# Refining a helical minibinder against carbon monoxide dehydrogenase

The target is carbon monoxide dehydrogenase from Pseudomonadota, possibly a single domain of it. Its site is an extended, largely hydrophobic surface of strands and helices, with glycine-rich stretches offering backbone hydrogen bonds. The binder has 66 residues and two helices.

Target sequence: MDMNGSQRIEASREAVYAGLNDVDVLRQCIPGCESIEKTSDTEMTAKVTLKIGPVKASFSGKVTLSDLDPPNGYTISGEGSGGMAGFAKGGAKVTLEADGDATILHYTVTADIGGKLAQLGSRLIDGTAKKLAGDFFSKFGEIVGGGAPAPEPEPTEGEKKGWLGKLMG

Starting binder: NPPPPSKVLSLITAFFLYLLFLFEALNEAVAYYLDEEGMSPEEVEERLEELVDELTEEFAEAMRRV

Predicted structure:
Amino acid sequence: MDMNGSQRIEASREAVYAGLNDVDVLRQCIPGCESIEKTSDTEMTAKVTLKIGPVKASFSGKVTLSDLDPPNGYTISGEGSGGMAGFAKGGAKVTLEADGDATILHYTVTADIGGKLAQLGSRLIDGTAKKLAGDFFSKFGEIVGGGAPAPEPEPTEGEKKGWLGKLMG
Amino acid sequence: NPPPPSKVLSLITAFFLYLLFLFEALNEAVAYYLDEEGMSPEEVEERLEELVDELTEEFAEAMRRV
């Protein structure tokens, strides 16, 4: 799964970059967050308990930062420890481009999902997963952009078809 | 009300982590609905759409409070 977005932020790259990995922000933003700890300058772990329908489950996750080039960008990689039913892992690449006194934020997210959801990745279930990711990215872009929708994501050149790209285009 | 610029990158990290947790949680829900309750794939699909909407809105509300 590959998706991207961009947003204009009315602040300098340095001001935007300075807010990288504020654990208080993360703790407030992640529903069900039990703990978030920085294990080093480039690593942190989180534990979350989610109720989803009749199921209550706990998950652990690890995030690693790499390719740090302040104030221009960085890469996130992450993985959950997984549950009995499956796993998710992936990455995000973030770049900041100056536009006068403002910043153009570019981000690309990739995810690899296995387990029951992937095993049921019939055409019927693929529609749900595409809707989830699309709605999630759209909502995020609206909040960061102050209500302005992000431009439609464009596929990168090459193979662009994860489970999200299987619906008619 | 956009978030302060100083919080945007943390919001991206939160977004990425929550997306990973969301898919792991959906795996658990699918397993429960299929294996424990014996739901049809069609019933599971409808239930997942409802759960996704709920979880997406929870995250959006959390982001707005920051």
């Amino acid at each position: 799964m590959d998706m991207n977005g961009s947003q204009r932020i009315e602040a300098s790259r340095e001001a935007v970059y300075a807010g990288l990995n504020d654990v208080d922000v993360l703790r407030q933003c992640i529903p069900g967050c039990e703990s978030i700890e920085k294990t080093s300058d480039t690593e942190m772990t989180a534990k979350v308990t989610l109720k989803i329908g009749p199921v209550k489950a706990s998950f652990s996750g690890k995030v690693t930062l790499s390719d740090l080039d302040p104030p221009n960008g960085y890469t996130i990689s992450g993985e959950g420890s997984g549950g009995m039913a499956g796993f998710a892992k992936g990455g995000a690449k973030v770049t900041l481009e100056a536009d006068g006194d403002a910043t153009i934020l570019h981000y690309t997210v990739t995810a690899d999902i296995g387990g029951k959801l992937a095993q049921l990745g019939s055409r019927l279930i693929d529609g749900t997963a595409k809707k989830l990711a699309g709605d999630f990215f759209s909502k995020f872009g609206e909040i960061v952009g102050g209500g302005a929708p992000a431009p439609e994501p464009e596929p990168t050149e090459g193979e662009k078809k994860g489970w999200l790209g299987k619906l008619m285009g | 009300n956009p978030p302060p610029p100083s919080k945007v990158l943390s919001l991206i990290t939160a977004f990425f982590l929550y997306l990973l947790f969301l898919f792991e949680a959906l795996n658990e829900a699918v397993a429960y609905y299929l294996d424990e309750e014996g739901m049809s794939p069609e019933e599971v699909e409808e239930r997942l759409e409802e759960l996704v909407d709920e979880l997406t809105e929870e995250f959006a509300e959390a982001m707005r409070r920051v």

All structures here are computed, and every change in binding is a prediction rather than a measurement. Each candidate is compared with the parent sequence, the best design so far.

## Candidate 1: L20->G

Given L20->G, the model expects essentially unaltered binding. The first-helix leucine lies against target G78, A88 and K89, whereas glycine keeps no lasting contact. That packing appears dispensable, but the replacement is not kept.

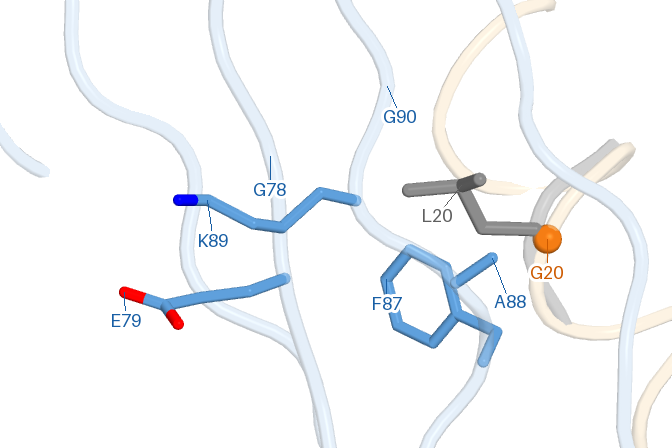
L20->G near target G78, A88 and K89, with the old side chain gray, the replacement orange and target residues blue. Here and below, any dashes link polar atoms that lie close in one sampled model; only those that persist from model to model count as bonds in the text.

## Candidate 2: E45->L

With E45->L, predicted affinity stays about where it was. On the second helix, leucine retains glutamate's contact with target L124 and adds L120. The hydrophobic match looks sensible, yet brings no evident benefit, and the parent sequence stands.

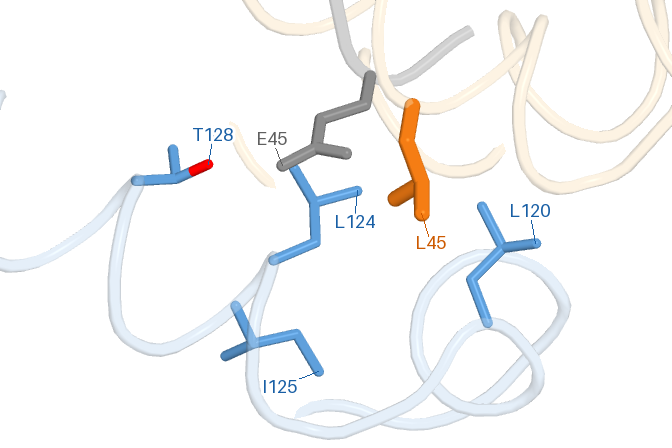
E45->L beside target L120 and L124.

## Candidate 3: P2->H + A25->F + L34->F

Predicted affinity after P2->H + A25->F + L34->F is little changed. In the first helix, F25 extends alanine's contacts with target I52 and F59 to neighbors including L50 and V55, while F34 still meets target L120. Histidine in the N-terminal loop only grazes the target. Position 25 seems to have spare room; nothing carries forward.

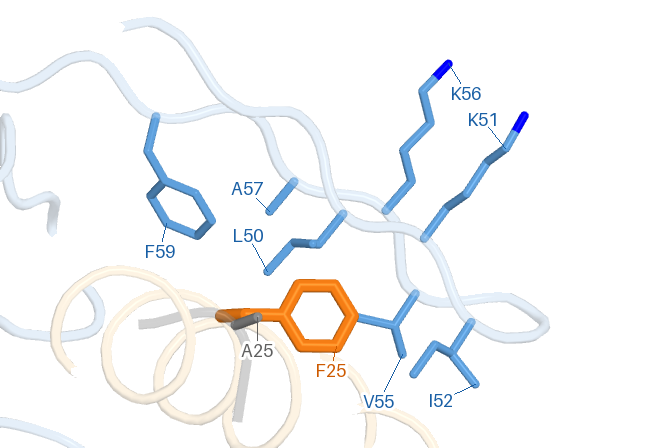
A25->F among target L50, I52, V55 and F59.

## Candidate 4: E24->W

E24->W renders the modelled binder neither more nor less potent. Tryptophan stays against target F59, G80 and A88, exchanging glutamate's hydrogen bond to the G82 backbone for one to the A88 backbone. The trade may simply be even, and it is not retained.

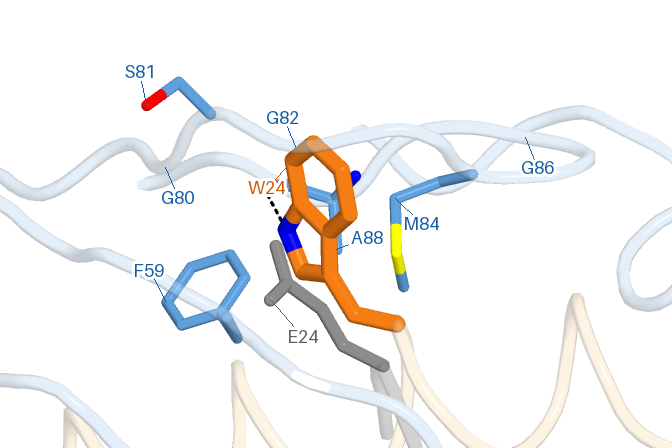
E24->W near target F59, G82 and A88.

## Candidate 5: L55->H

Given L55->H, binding is expected to be much the same. Histidine preserves this second-helix contact with target I52 and adds a hydrogen bond to the K51 backbone, perhaps only repaying the cost of shedding water. Leucine stays.

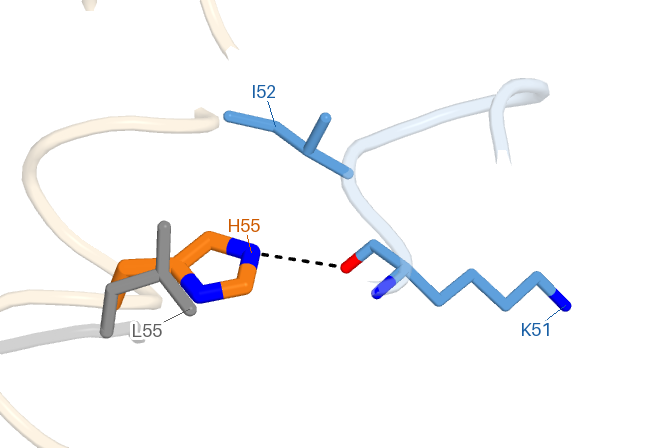
L55->H beside target K51 and I52.

## Candidate 6: E24->A

With E24->A, computed affinity holds roughly steady. Alanine loses the hydrogen bond to target G82 but still touches F59 and F87. Together with the tryptophan result, this suggests glutamate is not essential, though the parent sequence keeps it.

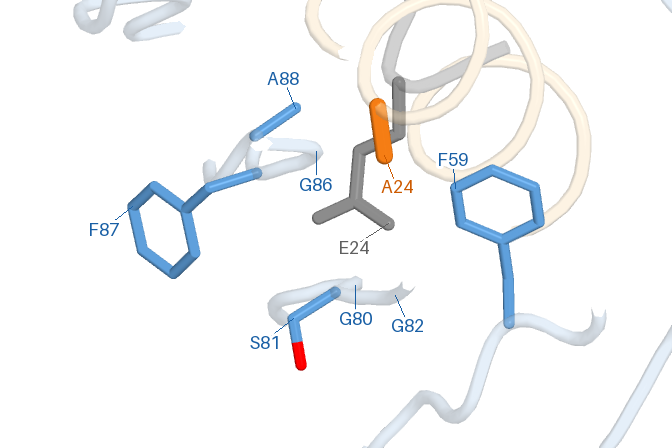
E24->A near target F59, G82 and F87.

## Candidate 7: E58->I

Expected affinity after E58->I is about unchanged. Both side chains rest on target P31, so this second-helix contact appears indifferent to charge. The replacement is set aside.

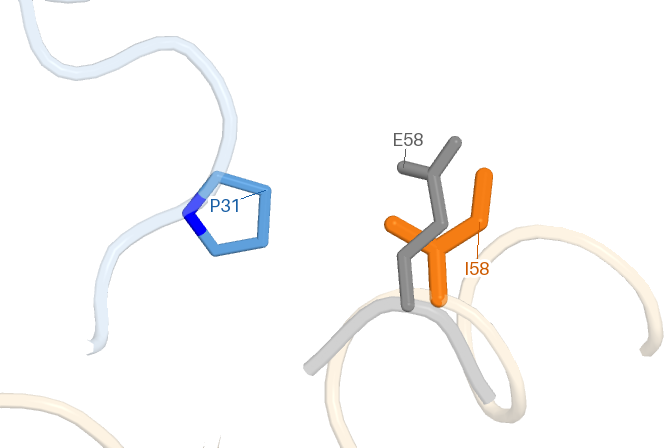
E58->I beside target P31.

## Candidate 8: L9->Q + L11->Y + T13->Q

L9->Q + L11->Y + T13->Q leaves the binder's predicted potency much as it was. Binder Q9 keeps leucine's neighbors and hydrogen-bonds to target Y74. Binder Y11 reaches beyond target C29 to V25, F140 and V144, and binder Q13 still bonds to target N21, now at its backbone. Binder S10 loses its bonds to target N21 and D22, possibly cancelling these gains. None is kept.

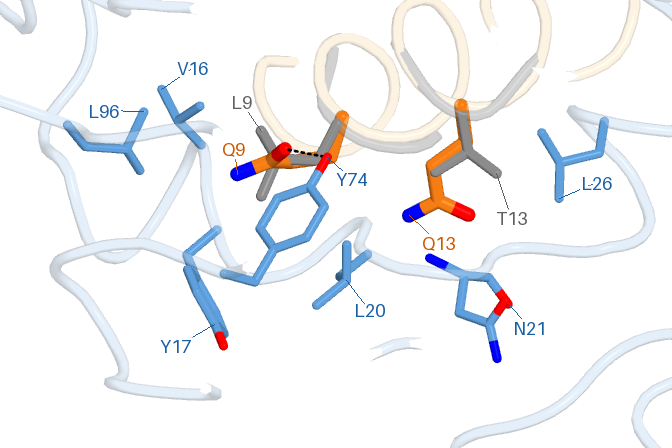
L9->Q + T13->Q near target L20, N21 and Y74.

## Candidate 9: P2->N + L55->V + E57->W

Given P2->N + L55->V + E57->W, the model expects similar binding. Asparagine and valine retain the contacts with target G146 and I52, respectively. Tryptophan gives up a salt bridge to target K139 and finds no stable partner, suggesting that bridge matters little. The parent sequence remains.

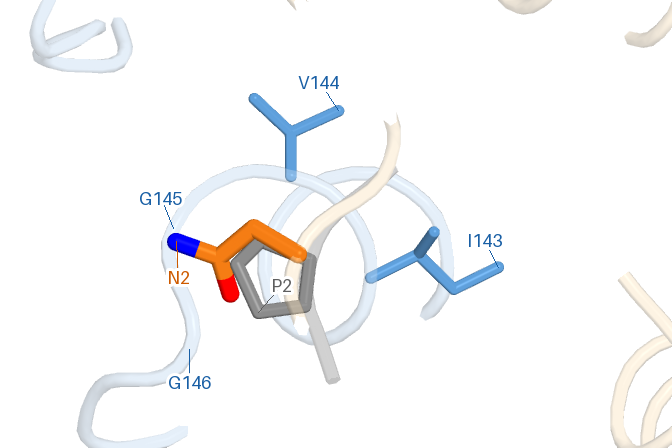
P2->N near target V144 and G146.

## Candidate 10: V8->A

With V8->A, predicted affinity rises sharply, and this becomes the parent sequence. Near the start of the first helix, alanine keeps target I9 and adds F140. Binder S6 gains target V16 and binder L11 gains target F136 and F140, while the N-terminal prolines lose contacts.

The smaller side chain may let the helix seat better. Reaching target F140 cannot be the whole explanation, since valine does so in candidates 5, 8 and 9 without benefit.

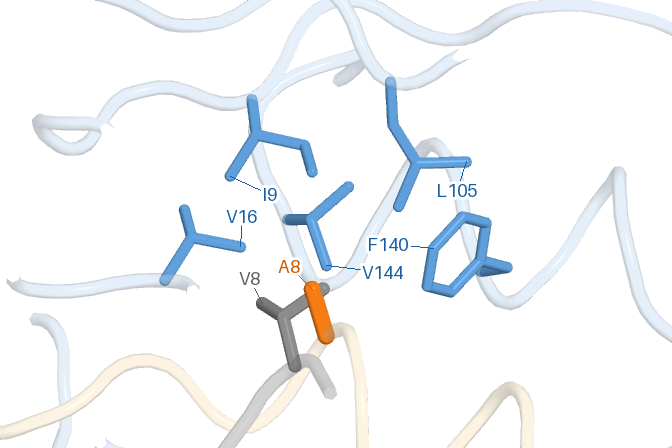
V8->A among target I9, V16 and F140.

## Candidate 11: A25->E + F59->I + A62->Q

Predicted affinity after A25->E + F59->I + A62->Q is greatly reduced, and the set is dropped. Glutamate bonds to the target I52 backbone but puts a charge among hydrophobic L50, I52 and V55. On the second helix, binder F59 spans target C29, P31, L132 and F136, whereas isoleucine merely brushes L132. Glutamine keeps target P31 but loses C29. Either charge burial or lost aromatic packing could be responsible.

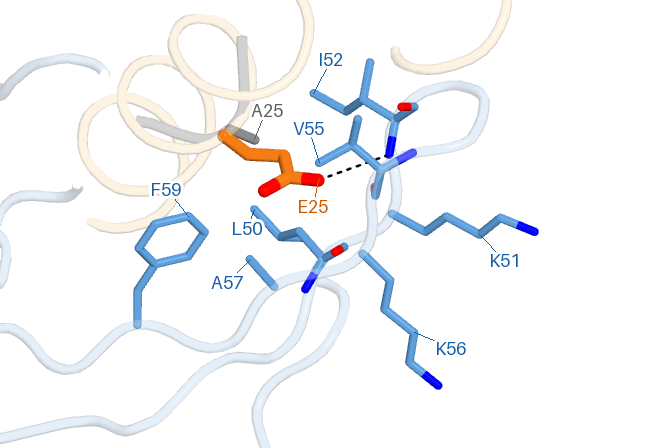
A25->E among target L50, I52, V55 and F59.

## Candidate 12: L9->A + T13->L + N27->A

L9->A + T13->L + N27->A renders the modelled binder less potent, so the parent sequence stands. Binder A9 no longer reaches target Y74, and leucine trades threonine's hydrogen bond to target N21 for broader packing. Binder A27 cannot make asparagine's bonds to the backbone of target G114, K116 and L117. Lost polar anchoring is a plausible cause, though no replacement is isolated.

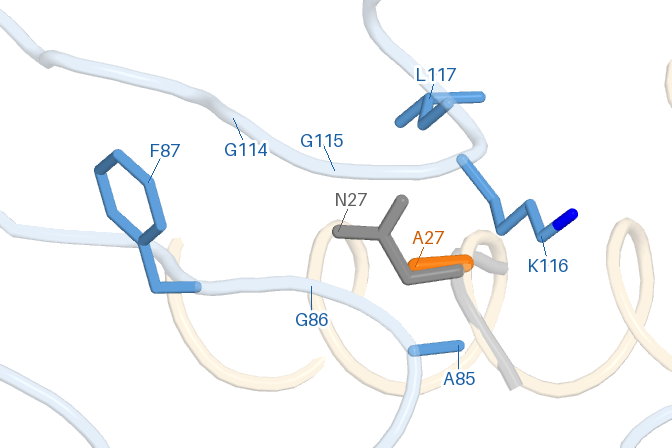
N27->A near target G114, K116 and L117.

## Candidate 13: F16->N + D35->L + L55->R

Given F16->N + D35->L + L55->R, the model expects severely diminished binding, and all three are discarded. The binder cannot be placed reliably, so its new contacts are unknown. In the parent sequence, F16 covers target strand residues I76, S77, G78, G90 and G91, binder D35 pairs with target K116, and binder L55 skims target K51 and I52. Glycines leave a flat surface suited to a ring, making the loss of phenylalanine a reasonable suspect.

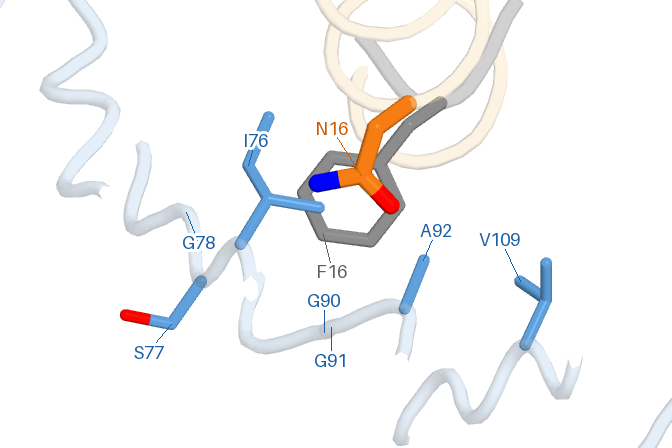
F16->N with target I76, G78, G90 and G91.

## Candidate 14: I12->W + D53->G + T56->E

With I12->W + D53->G + T56->E, computed affinity falls steeply, and nothing is kept. Isoleucine touches target helix residues F136, F137 and F140; tryptophan reaches strand residues including A92, V94 and Y107, while binder T13 loses its bond to target N21. On the second helix, glycine gives up a marginal contact with target K131, and glutamate loses threonine's packing against target L132. An oversized ring, a helix loosened by glycine or the new charge could each contribute.

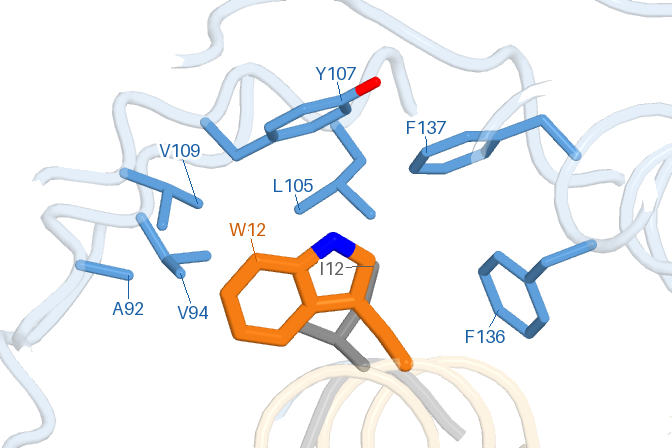
I12->W among target A92, V94, Y107 and F137.

## Candidate 15: I12->F + L17->M + A60->V

Predicted affinity after I12->F + L17->M + A60->V is improved, and all three join A8 in the parent sequence. Phenylalanine reaches target A92, V94, Y107 and V109, as tryptophan does, but retains F137. Methionine adds target I36 to leucine's I30 and V63. Valine meets target D135 and K139, where alanine has no regular partner. Fuller packing probably helps, although the credit cannot be divided.

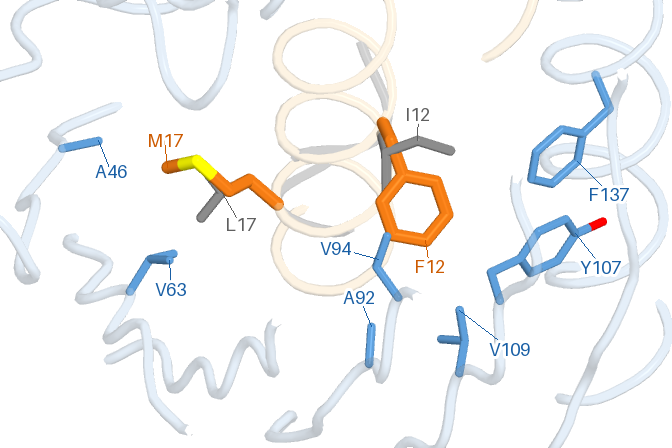
I12->F + L17->M near target V63, V94, Y107 and F137.

## Candidate 16: L9->R + Y18->N + T56->V

L9->R + Y18->N + T56->V makes the binder less potent in the prediction and is not adopted. Arginine bonds to the target Y17 backbone but loses L20 and L96. Asparagine bonds to the target C29 backbone but surrenders tyrosine's contacts with P31 and L132. Valine keeps threonine's partners and adds target K131. The new hydrogen bonds may not repay the lost hydrophobic packing.

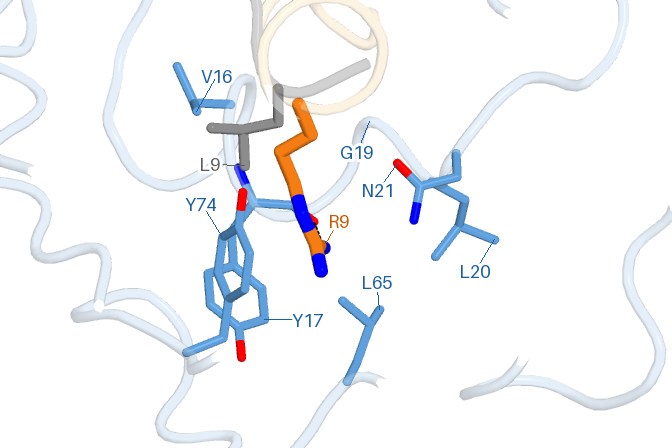
L9->R near target Y17, L20 and Y74.

## The resulting design

The best design is candidate 15, carrying V8->A + I12->F + L17->M + A60->V. Its interface is confidently modelled, and it is predicted to bind far better than the start.

Final binder: NPPPPSKALSLFTAFFMYLLFLFEALNEAVAYYLDEEGMSPEEVEERLEELVDELTEEFVEAMRRV

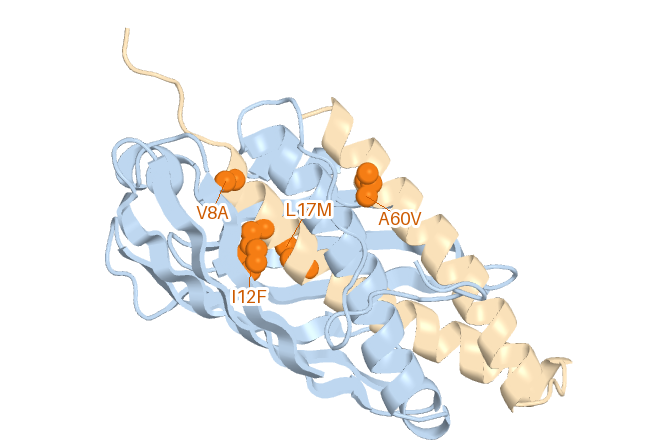
The whole final complex, with the target pale blue, the binder pale orange and side chains that differ from the start as orange spheres.

## What this target wants

The predictions favor a largely hydrophobic first helix with carefully sized side chains. The clearest preference is for alanine over valine at binder position 8. Phenylalanine at 12, methionine at 17 and valine at 60 on the second helix are favored as a group.

Combined replacements suggest, less directly, keeping aromatics at binder positions 16, 18 and 59, a sizeable uncharged residue at 9, and hydrogen-bonding side chains at 13 and 27. Positions 20, 24, 45 and 58 tolerate the replacements tried, and 55 accepts histidine or valine.

The predictions disfavor combinations that put charge into the hydrophobic surroundings of binder positions 9 or 25, remove those aromatics, or join tryptophan at 12 with glycine at 53 and glutamate at 56. Extra contacts alone do not ensure better predicted binding; how the helix fits as a whole appears to matter more.